Target, a type II toxin-antitoxin system RelE/ParE family toxin from Pseudomonadota: MKQVEWSEEARTEIREIIEHIASDNPYAADRVEKRIHGAISRLRYFNSGRLGRVEGTFEKLVPKTNYIIAYSLRRSKVFILHIIHAARNWPKGRWPD

Starting binder, an antibody Fv: VH: EVQLVQSGAEVKKPGESLKISCKGSGYSDTYLNIGWVRQMPGKGLEWMGIINIYFNITRYSPSFQGQVTISADKSITTAYLQWSSLKASDTAMYYCARLEFIGQKLDLYWGQGTLVTVSS VL: DIVMTQTPLSSPVTLGQPASISCRSSQSLVLSNGTNLLSWLQQRPGQPPRLLIYKASDRASGVPDRFSGSGAGTDFTLKISRVEAEDVGVYYCMQLRKKPYTFGGGTKVEIK

This is the structural model for those sequences.
């Protein structure tokens, strides 16, 4: 079972995502929060994501949402690098700015 | 029923630091949203801010931004409210509350309160 | 910030008679699906607050049916059909539509 670490970018992104959804419907925000939590919890046990668009990374689509977890793996750690909406335009080999 | 247990009453002098706690009991999961509410003597309720313990994301009411620190230890399902330098005007009852929008219902459960008294 | 205004500030009531508390918000509390994110809390003397009503009109678990909530948009009402001794305390409306969450100033219900 791996430890989860968060980049500063990913912390900002999850906060902004949840705040945006909550401004429209707090019940929807609660559902999305829990789905992201569940997806990250699974990554502690096994890598269910795909090779990421950025070299050395992986991507996991959060089930029943349009959000992608961008992450990297080490022996004992899952590094959450970004939480990104799937519909955003991605530069080749880079995360959206 | 969900239980929130707060740390005991505090008597402090101006300029001292303080950290009070709110522990979620009866949970097997570290996922929890905890809000903090101030009630000054004889006054109403004021929302101070909220933390998601799992994501470690805090959101402050503007009037409390920079005045207190809200933090958490997810390993023991505990949220904290912290002052670096107390003022007499910080004298109040402080409540924590679990806030969740679940299904078609609202979970809003309150701790027992922590009385903080700051006087010379 | 959404400003919540409660009236009256104090409601002395004869035991067994009704009480009515008004709450007005400076902005609409309606979600796109029509749900109003207005809650009512009760704080008995010496106790923490307790949720009575959420979504403007839904009673929380264990709340007697003598408590009812109504209203929409910016105007909301809490009614106690027959006040009992245990209903003495301060009642707050609270909006959950936009952060920061805000409370009304409170209405003290007491037996005269």
């Amino acid at each position: 079972m791996k430890q989860v670490e968060w980049s500063e970018e990913a912390r900002t992104e999850i906060r902004e995502i949840i705040e945006h959804i909550a401004s429209d419907n707090p019940y929807a925000a609660d559902r999305v929060e829990k789905r992201i939590h569940g997806a990250i919890s699974r990554l502690r046990y096994f890598n269910s994501g795909r090779l990421g668009r950025v070299e050395g990374t992986f991507e996991k689509l959060v089930p029943k949402t349009n959000y992608i977890i961008a992450y990297s793996l080490r022996r004992s750690k899952v590094f959450i690098l970004h939480i990104i909406h799937a519909a955003r335009n991605w530069p080749k080999g880079r995360w959206p700015d | 029923e969900v239980q929130l247990v707060q740390s005991g009453a505090e008597v402090k002098k101006p300029g001292e630091s303080l950290k009070i706690s709110c522990k979620g009991s009866g949970y097997s999961d570290t996922y929890l949203n905890i809000g903090w509410v101030r009630q000054m003597p004889g006054k109403g309720l004021e929302w101070m801010g909220i933390i998601n313990i799992y994501f470690n994301i805090t959101r402050y009411s503007p009037s409390f931004q920079g005045q207190v620190t809200i933090s958490a230890d997810k390993s023991i399902t505990t949220a904290y409210l912290q002052w670096s330098s107390l003022k007499a005007s910080d004298t109040a009852m402080y409540y924590c509350a679990r806030l969740e929008f679940i299904g078609q219902k609202l979970d809003l459960y309150w701790g027992q309160g922590t009385l903080v008294t700051v006087s010379s | 910030d959404i400003v919540m205004t409660q009236t009256p500030l104090s409601s002395p009531v004869t035991l067994g008679q009704p009480a009515s508390i008004s709450c007005r918000s400076s902005q609409s509390l309606v979600l796109s699906n029509g749900t109003n994110l207005l809650s009512w809390l009760q704080q008995r003397p010496g106790q923490p607050p307790r949720l009575l009503i959420y979504k403007a009109s839904d009673r929380a678990s264990g709340v007697p049916d003598r408590f009812s909530g109504s209203g929409a948009g910016t105007d909301f009402t809490l009614k106690i059909s027959r006040v009992e001794a245990e209903d003495v305390g301060v009642y707050y409306c609270m909006q959950l539509r936009k952060k920061p969450y805000t409370f009304g100033g409170g209405t003290k219900v007491e037996i005269k």

The site is mostly helical, running from target I14 to S41, with N25 in a loop and W6 joining from a strand. Binder residues are marked HC (heavy chain) or LC (light chain) and numbered sequentially along each chain. Every structure and binding outcome here is computed, and none is measured. Each variant is compared with the reference, the best design so far, which is initially the starting binder.

The binder is altered by HC N33Y, and its predicted grip on the target loosens. This CDR-H1 asparagine only grazes target E33, whereas tyrosine packs against it and forms a hydrogen bond. The added contacts do not explain the loss, and the swap is dropped.

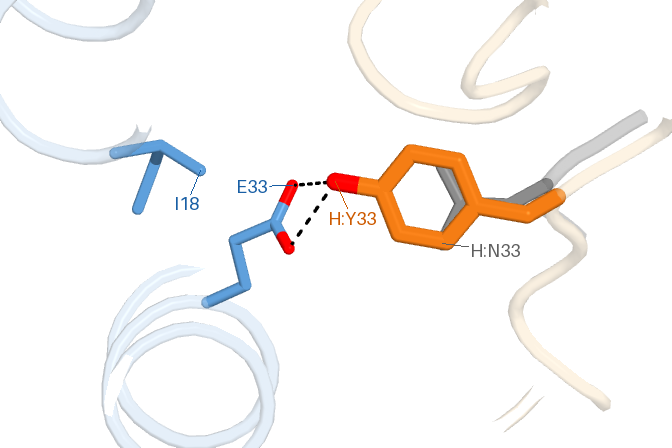
HC N33Y near target I18 and E33, with the old side chain in gray, the new one in orange and target residues in blue. Dashes in these pictures mark polar contacts in a single prediction; a bond that most other predictions lack is treated as absent in the text.

Next is LC S32N, computed to be neutral for binding. Serine and asparagine, both small and polar, merely brush target D24 from CDR-L1. The reference stands.

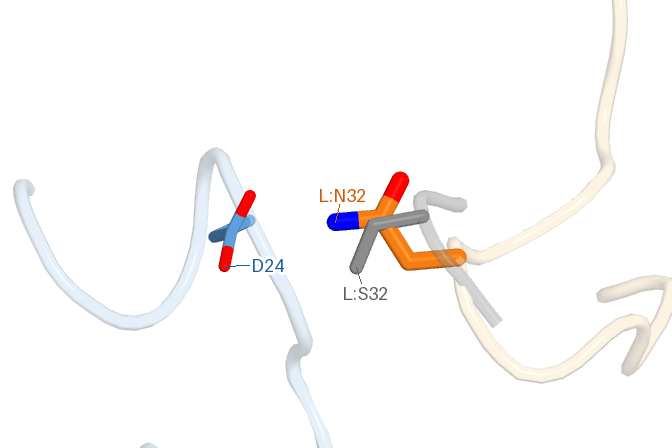
LC S32N beside target D24.

With HC I57L in place, modelled binding appears unaffected. Either isomer rests against target I14 and R15, suggesting that this CDR-H2 position tolerates a modest change in hydrophobic shape. Isoleucine stays.

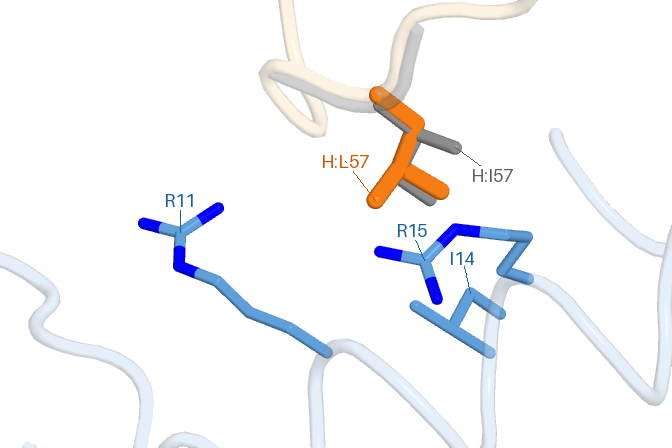
HC I57L with target R11, I14 and R15.

The HC F101S variant is predicted to bind far worse. The CDR-H3 phenylalanine lies against target P26 and Y27, whose rings suit an aromatic partner. Serine gives up that packing and only skims target D30 and K34. The backbone hydrogen bond between HC K105 and target Y27 also goes, as does LC L31's contact with target N25, so the ring probably anchors this whole region. HC E100 no longer sits near the like-charged target D30, but any relief seems too small to compensate. Phenylalanine is retained.

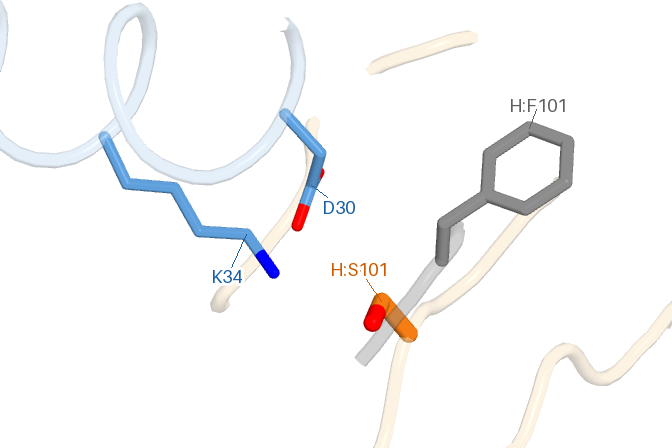
HC F101S with target D30 and K34, the old binder superimposed on the new pose.

Given HC Y54W+K105E, the binder is expected to bind better. In CDR-H2, tyrosine packs only against target H37, while the broader tryptophan also reaches W6 and I40. In CDR-H3, glutamate reverses the lysine's charge but keeps the backbone hydrogen bond to target Y27. Wider hydrophobic coverage is a plausible cause, though neither swap is tested alone. Both enter the reference.

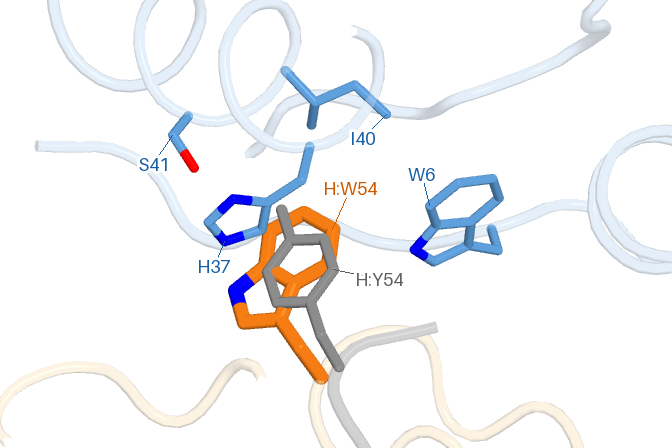
HC Y54W with target W6, H37, I40 and S41.

Altering the binder by HC Y31H+N52H leaves its predicted grip about as it was. HC Y31 in CDR-H1 hydrogen-bonds to target E33 and packs along E33, K34 and H37; histidine bonds to and packs against K34 alone. In CDR-H2, HC H52 forms a hydrogen bond to target E33, which asparagine scarcely reaches. Elsewhere, HC W54 gains a hydrogen bond to target H37, while HC R59 loses its packing against target E19 and HC E100 its salt bridge with target K34. Gains and losses may cancel, and neither swap is kept.

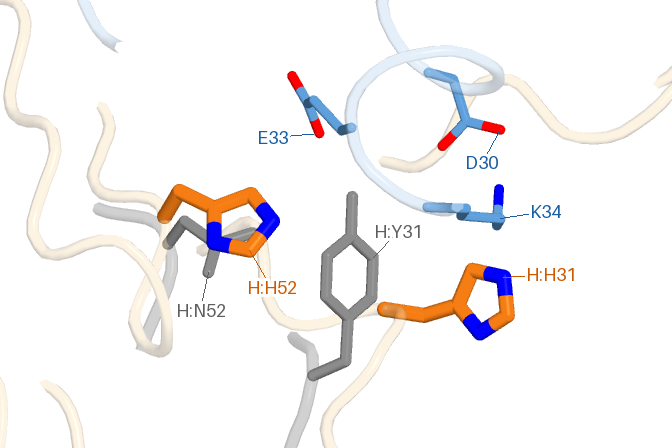
HC Y31H+N52H with target D30, E33 and K34, the old binder superimposed on the new pose.

For HC Y31F + LC N33S, the computed effect on binding is unfavorable. Lacking the hydroxyl, phenylalanine loses the hydrogen bond to target E33, and it no longer packs against H37. The CDR-L1 serine gives up a faint contact with target N25. HC W54, R59 and E100 change as in the previous variant, but this time no new bond to target E33 replaces the lost one. That may explain the drop, although the swaps cannot be separated. Both are set aside.

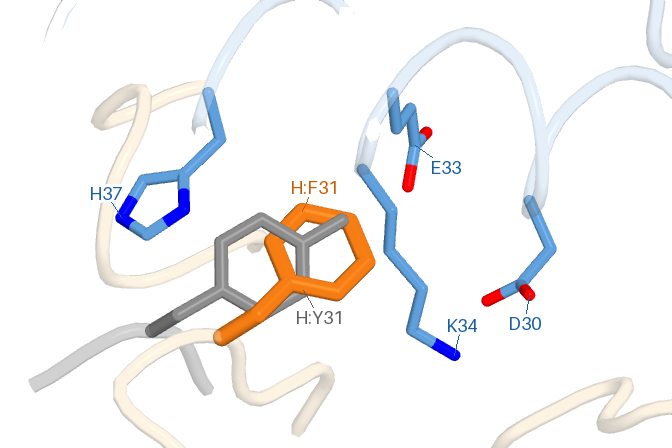
HC Y31F with target D30, E33, K34 and H37.

In the presence of HC S28T, predicted binding looks unchanged. Neither residue makes a lasting target contact from this CDR-H1 position, so the extra methyl group probably has nothing to engage. Serine stays.

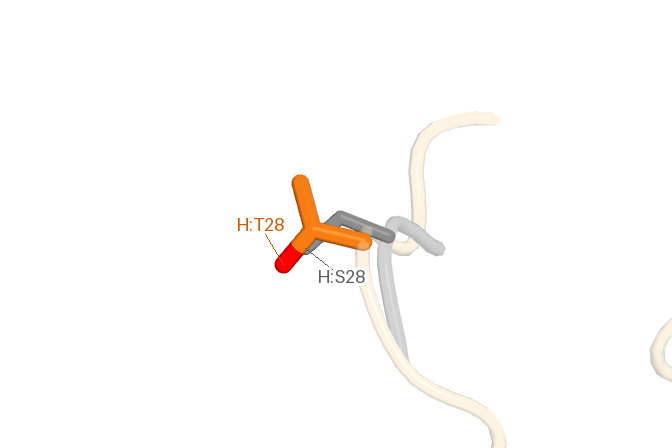
HC S28T, with no target residue near enough to draw.

The HC F55M variant probably binds worse, by the prediction. The CDR-H2 phenylalanine sits among target W6, I14, E33, I36 and H37. Methionine keeps a backbone hydrogen bond to target R11 but loses the packing against I36 and H37. Nearby, HC I57 trades target I14 for R11, and HC N52 gains a hydrogen bond to target E33. A slim, flexible chain seems to fill this largely hydrophobic patch less well than a ring, and the reference is unchanged.

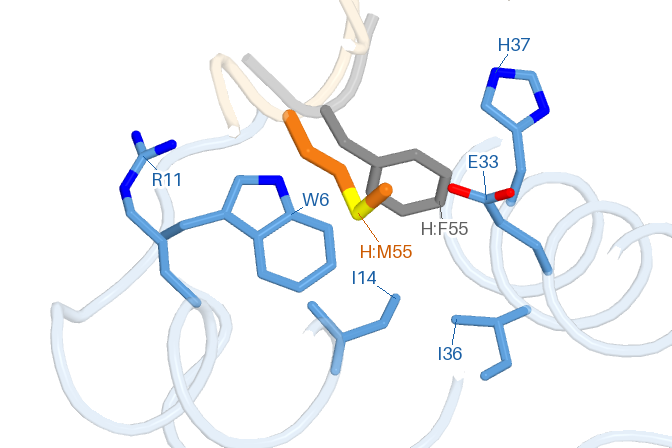
HC F55M with target W6, R11, I14, E33, I36 and H37.

If the binder is given HC I102S, it is expected to bind better. Both residues make only glancing contact with target Y27, D30 and K34 from CDR-H3, so the contacts do not explain the gain. A small polar side chain may simply be easier to accommodate beside charged neighbors. The swap is carried forward.

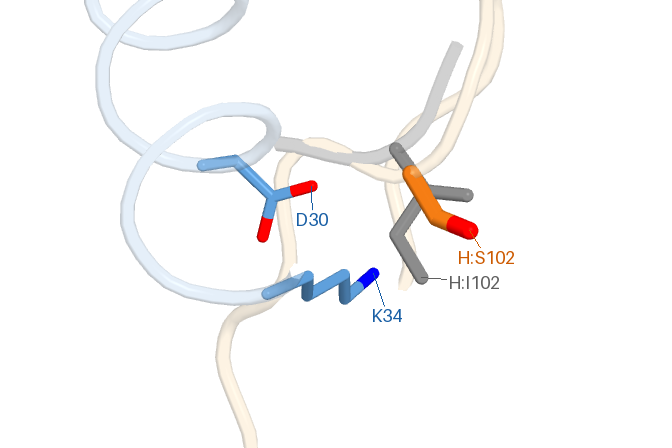
HC I102S near target D30 and K34.

The binder takes HC Q104I, and its modelled grip stays about the same. Whether polar or hydrophobic, this CDR-H3 residue hardly reaches target Y27, which probably leaves its chemistry little influence. Glutamine remains.

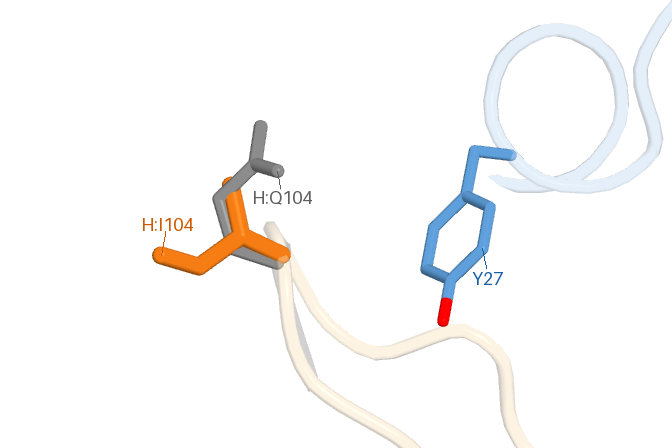
HC Q104I beside target Y27.

The pair HC N33I + LC L31E is computed to be unfavorable for binding. HC I33, like the asparagine, only grazes target E33. In CDR-L1, leucine's packing against target N25 and P26 gives way to a negative charge close to target D24. HC R59 loses its salt bridge and packing with target E19, and HC F55 its backbone bond to target R11. A new salt bridge from HC D29 to target R44 and extra packing by HC F55 and F101 apparently fall short of compensating. Repulsion and lost packing at LC E31 are the likely causes, but that swap is not isolated. Neither is adopted.

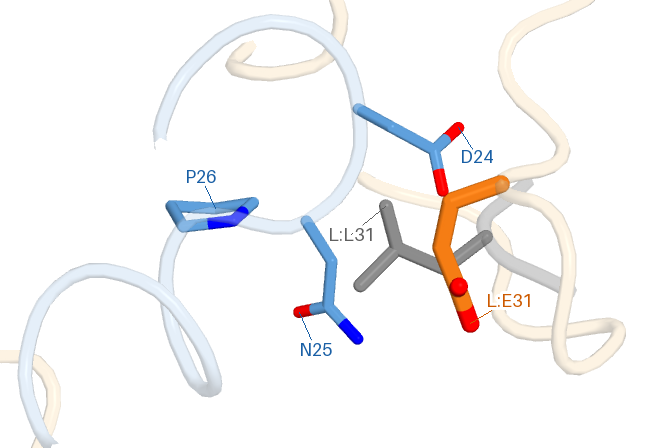
LC L31E with target D24, N25 and P26.

With LC L37Y present, modelled binding appears diminished. The CDR-L1 tyrosine keeps leucine's contact with target P26 and adds Y27. Around it, LC L31 moves from target N25 to D24, LC S32 gains a hydrogen bond to that aspartate, and LC R97 loses its bond to the backbone of target S23. The larger ring may unsettle the light chain's fit, and leucine is kept.

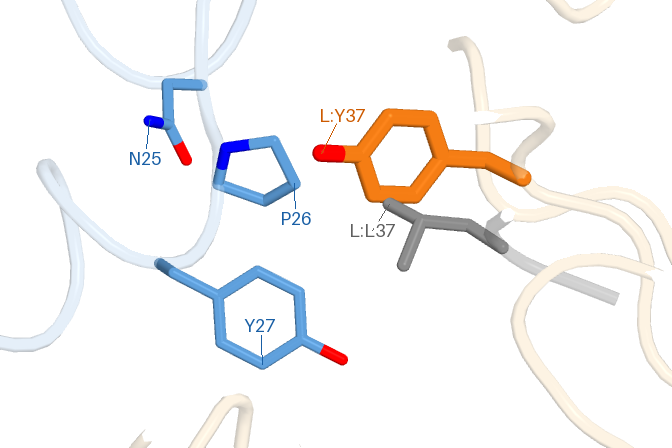
LC L37Y with target N25, P26 and Y27.

The HC R59K variant is predicted to bind about equally well. The CDR-H2 arginine packs against target E19 and forms a salt bridge with it, while the shorter lysine makes only slight contact. That bridge therefore seems to contribute little, at least while the positive charge remains. The reference keeps arginine.

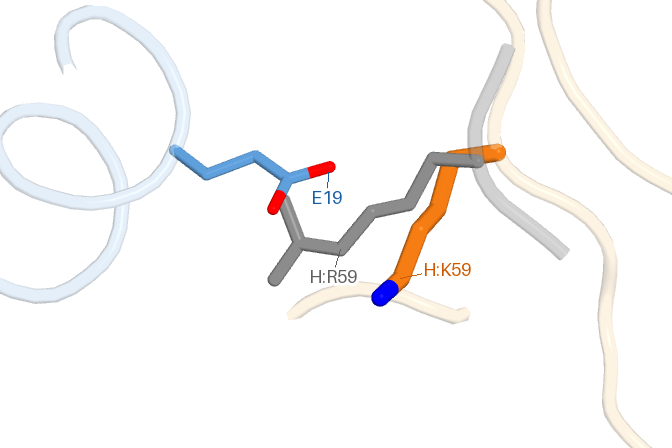
HC R59K beside target E19.

Given HC N52R, the binder is expected to hold the target better. Where the CDR-H2 asparagine scarcely meets target E33, arginine forms a salt bridge with it and packs against both E33 and I18. Its length and positive charge probably suit a spot where an acid lies near a hydrophobic side chain. This variant becomes the reference.

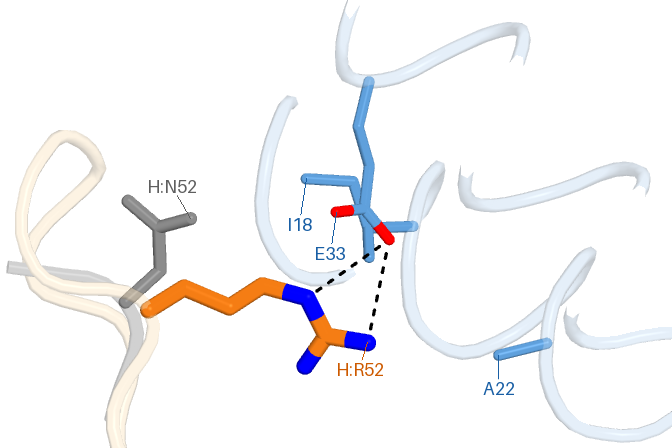
HC N52R with target I18, A22 and E33.

The best design overall carries HC N52R+Y54W+I102S+K105E, with the light chain unchanged. It is predicted to bind far better than the start, and its interface is modelled with confidence.

Final binder: VH: EVQLVQSGAEVKKPGESLKISCKGSGYSDTYLNIGWVRQMPGKGLEWMGIIRIWFNITRYSPSFQGQVTISADKSITTAYLQWSSLKASDTAMYYCARLEFSGQELDLYWGQGTLVTVSS VL: DIVMTQTPLSSPVTLGQPASISCRSSQSLVLSNGTNLLSWLQQRPGQPPRLLIYKASDRASGVPDRFSGSGAGTDFTLKISRVEAEDVGVYYCMQLRKKPYTFGGGTKVEIK

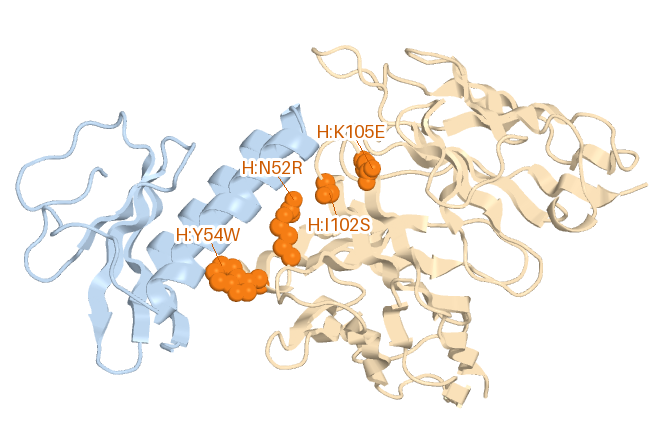
The whole final complex, with the target in pale blue, the binder in pale orange and side chains that differ from the start as orange spheres.

The predictions favor aromatic rings on two patches of this target: HC F101 against target P26 and Y27, and HC F55 against target W6, I14, I36 and H37. They also favor partners for target E33, namely a long positive side chain at HC position 52 and, less certainly, the hydroxyl of HC Y31. HC W54, next to target H37, and HC E105 are favored as a pair, and serine is preferred to isoleucine at HC position 102. LC L31 and L37 supply moderately sized hydrophobic groups over target N25 and P26, while LC R97 bonds to the backbone of target S23.

The same predictions argue against replacing either phenylalanine with a small or flexible residue, against tyrosine at HC position 33 or LC position 37, and probably against an acid near target D24. Extra contacts alone do not ensure better predicted binding, so a larger side chain is best judged together with what happens to its neighbors.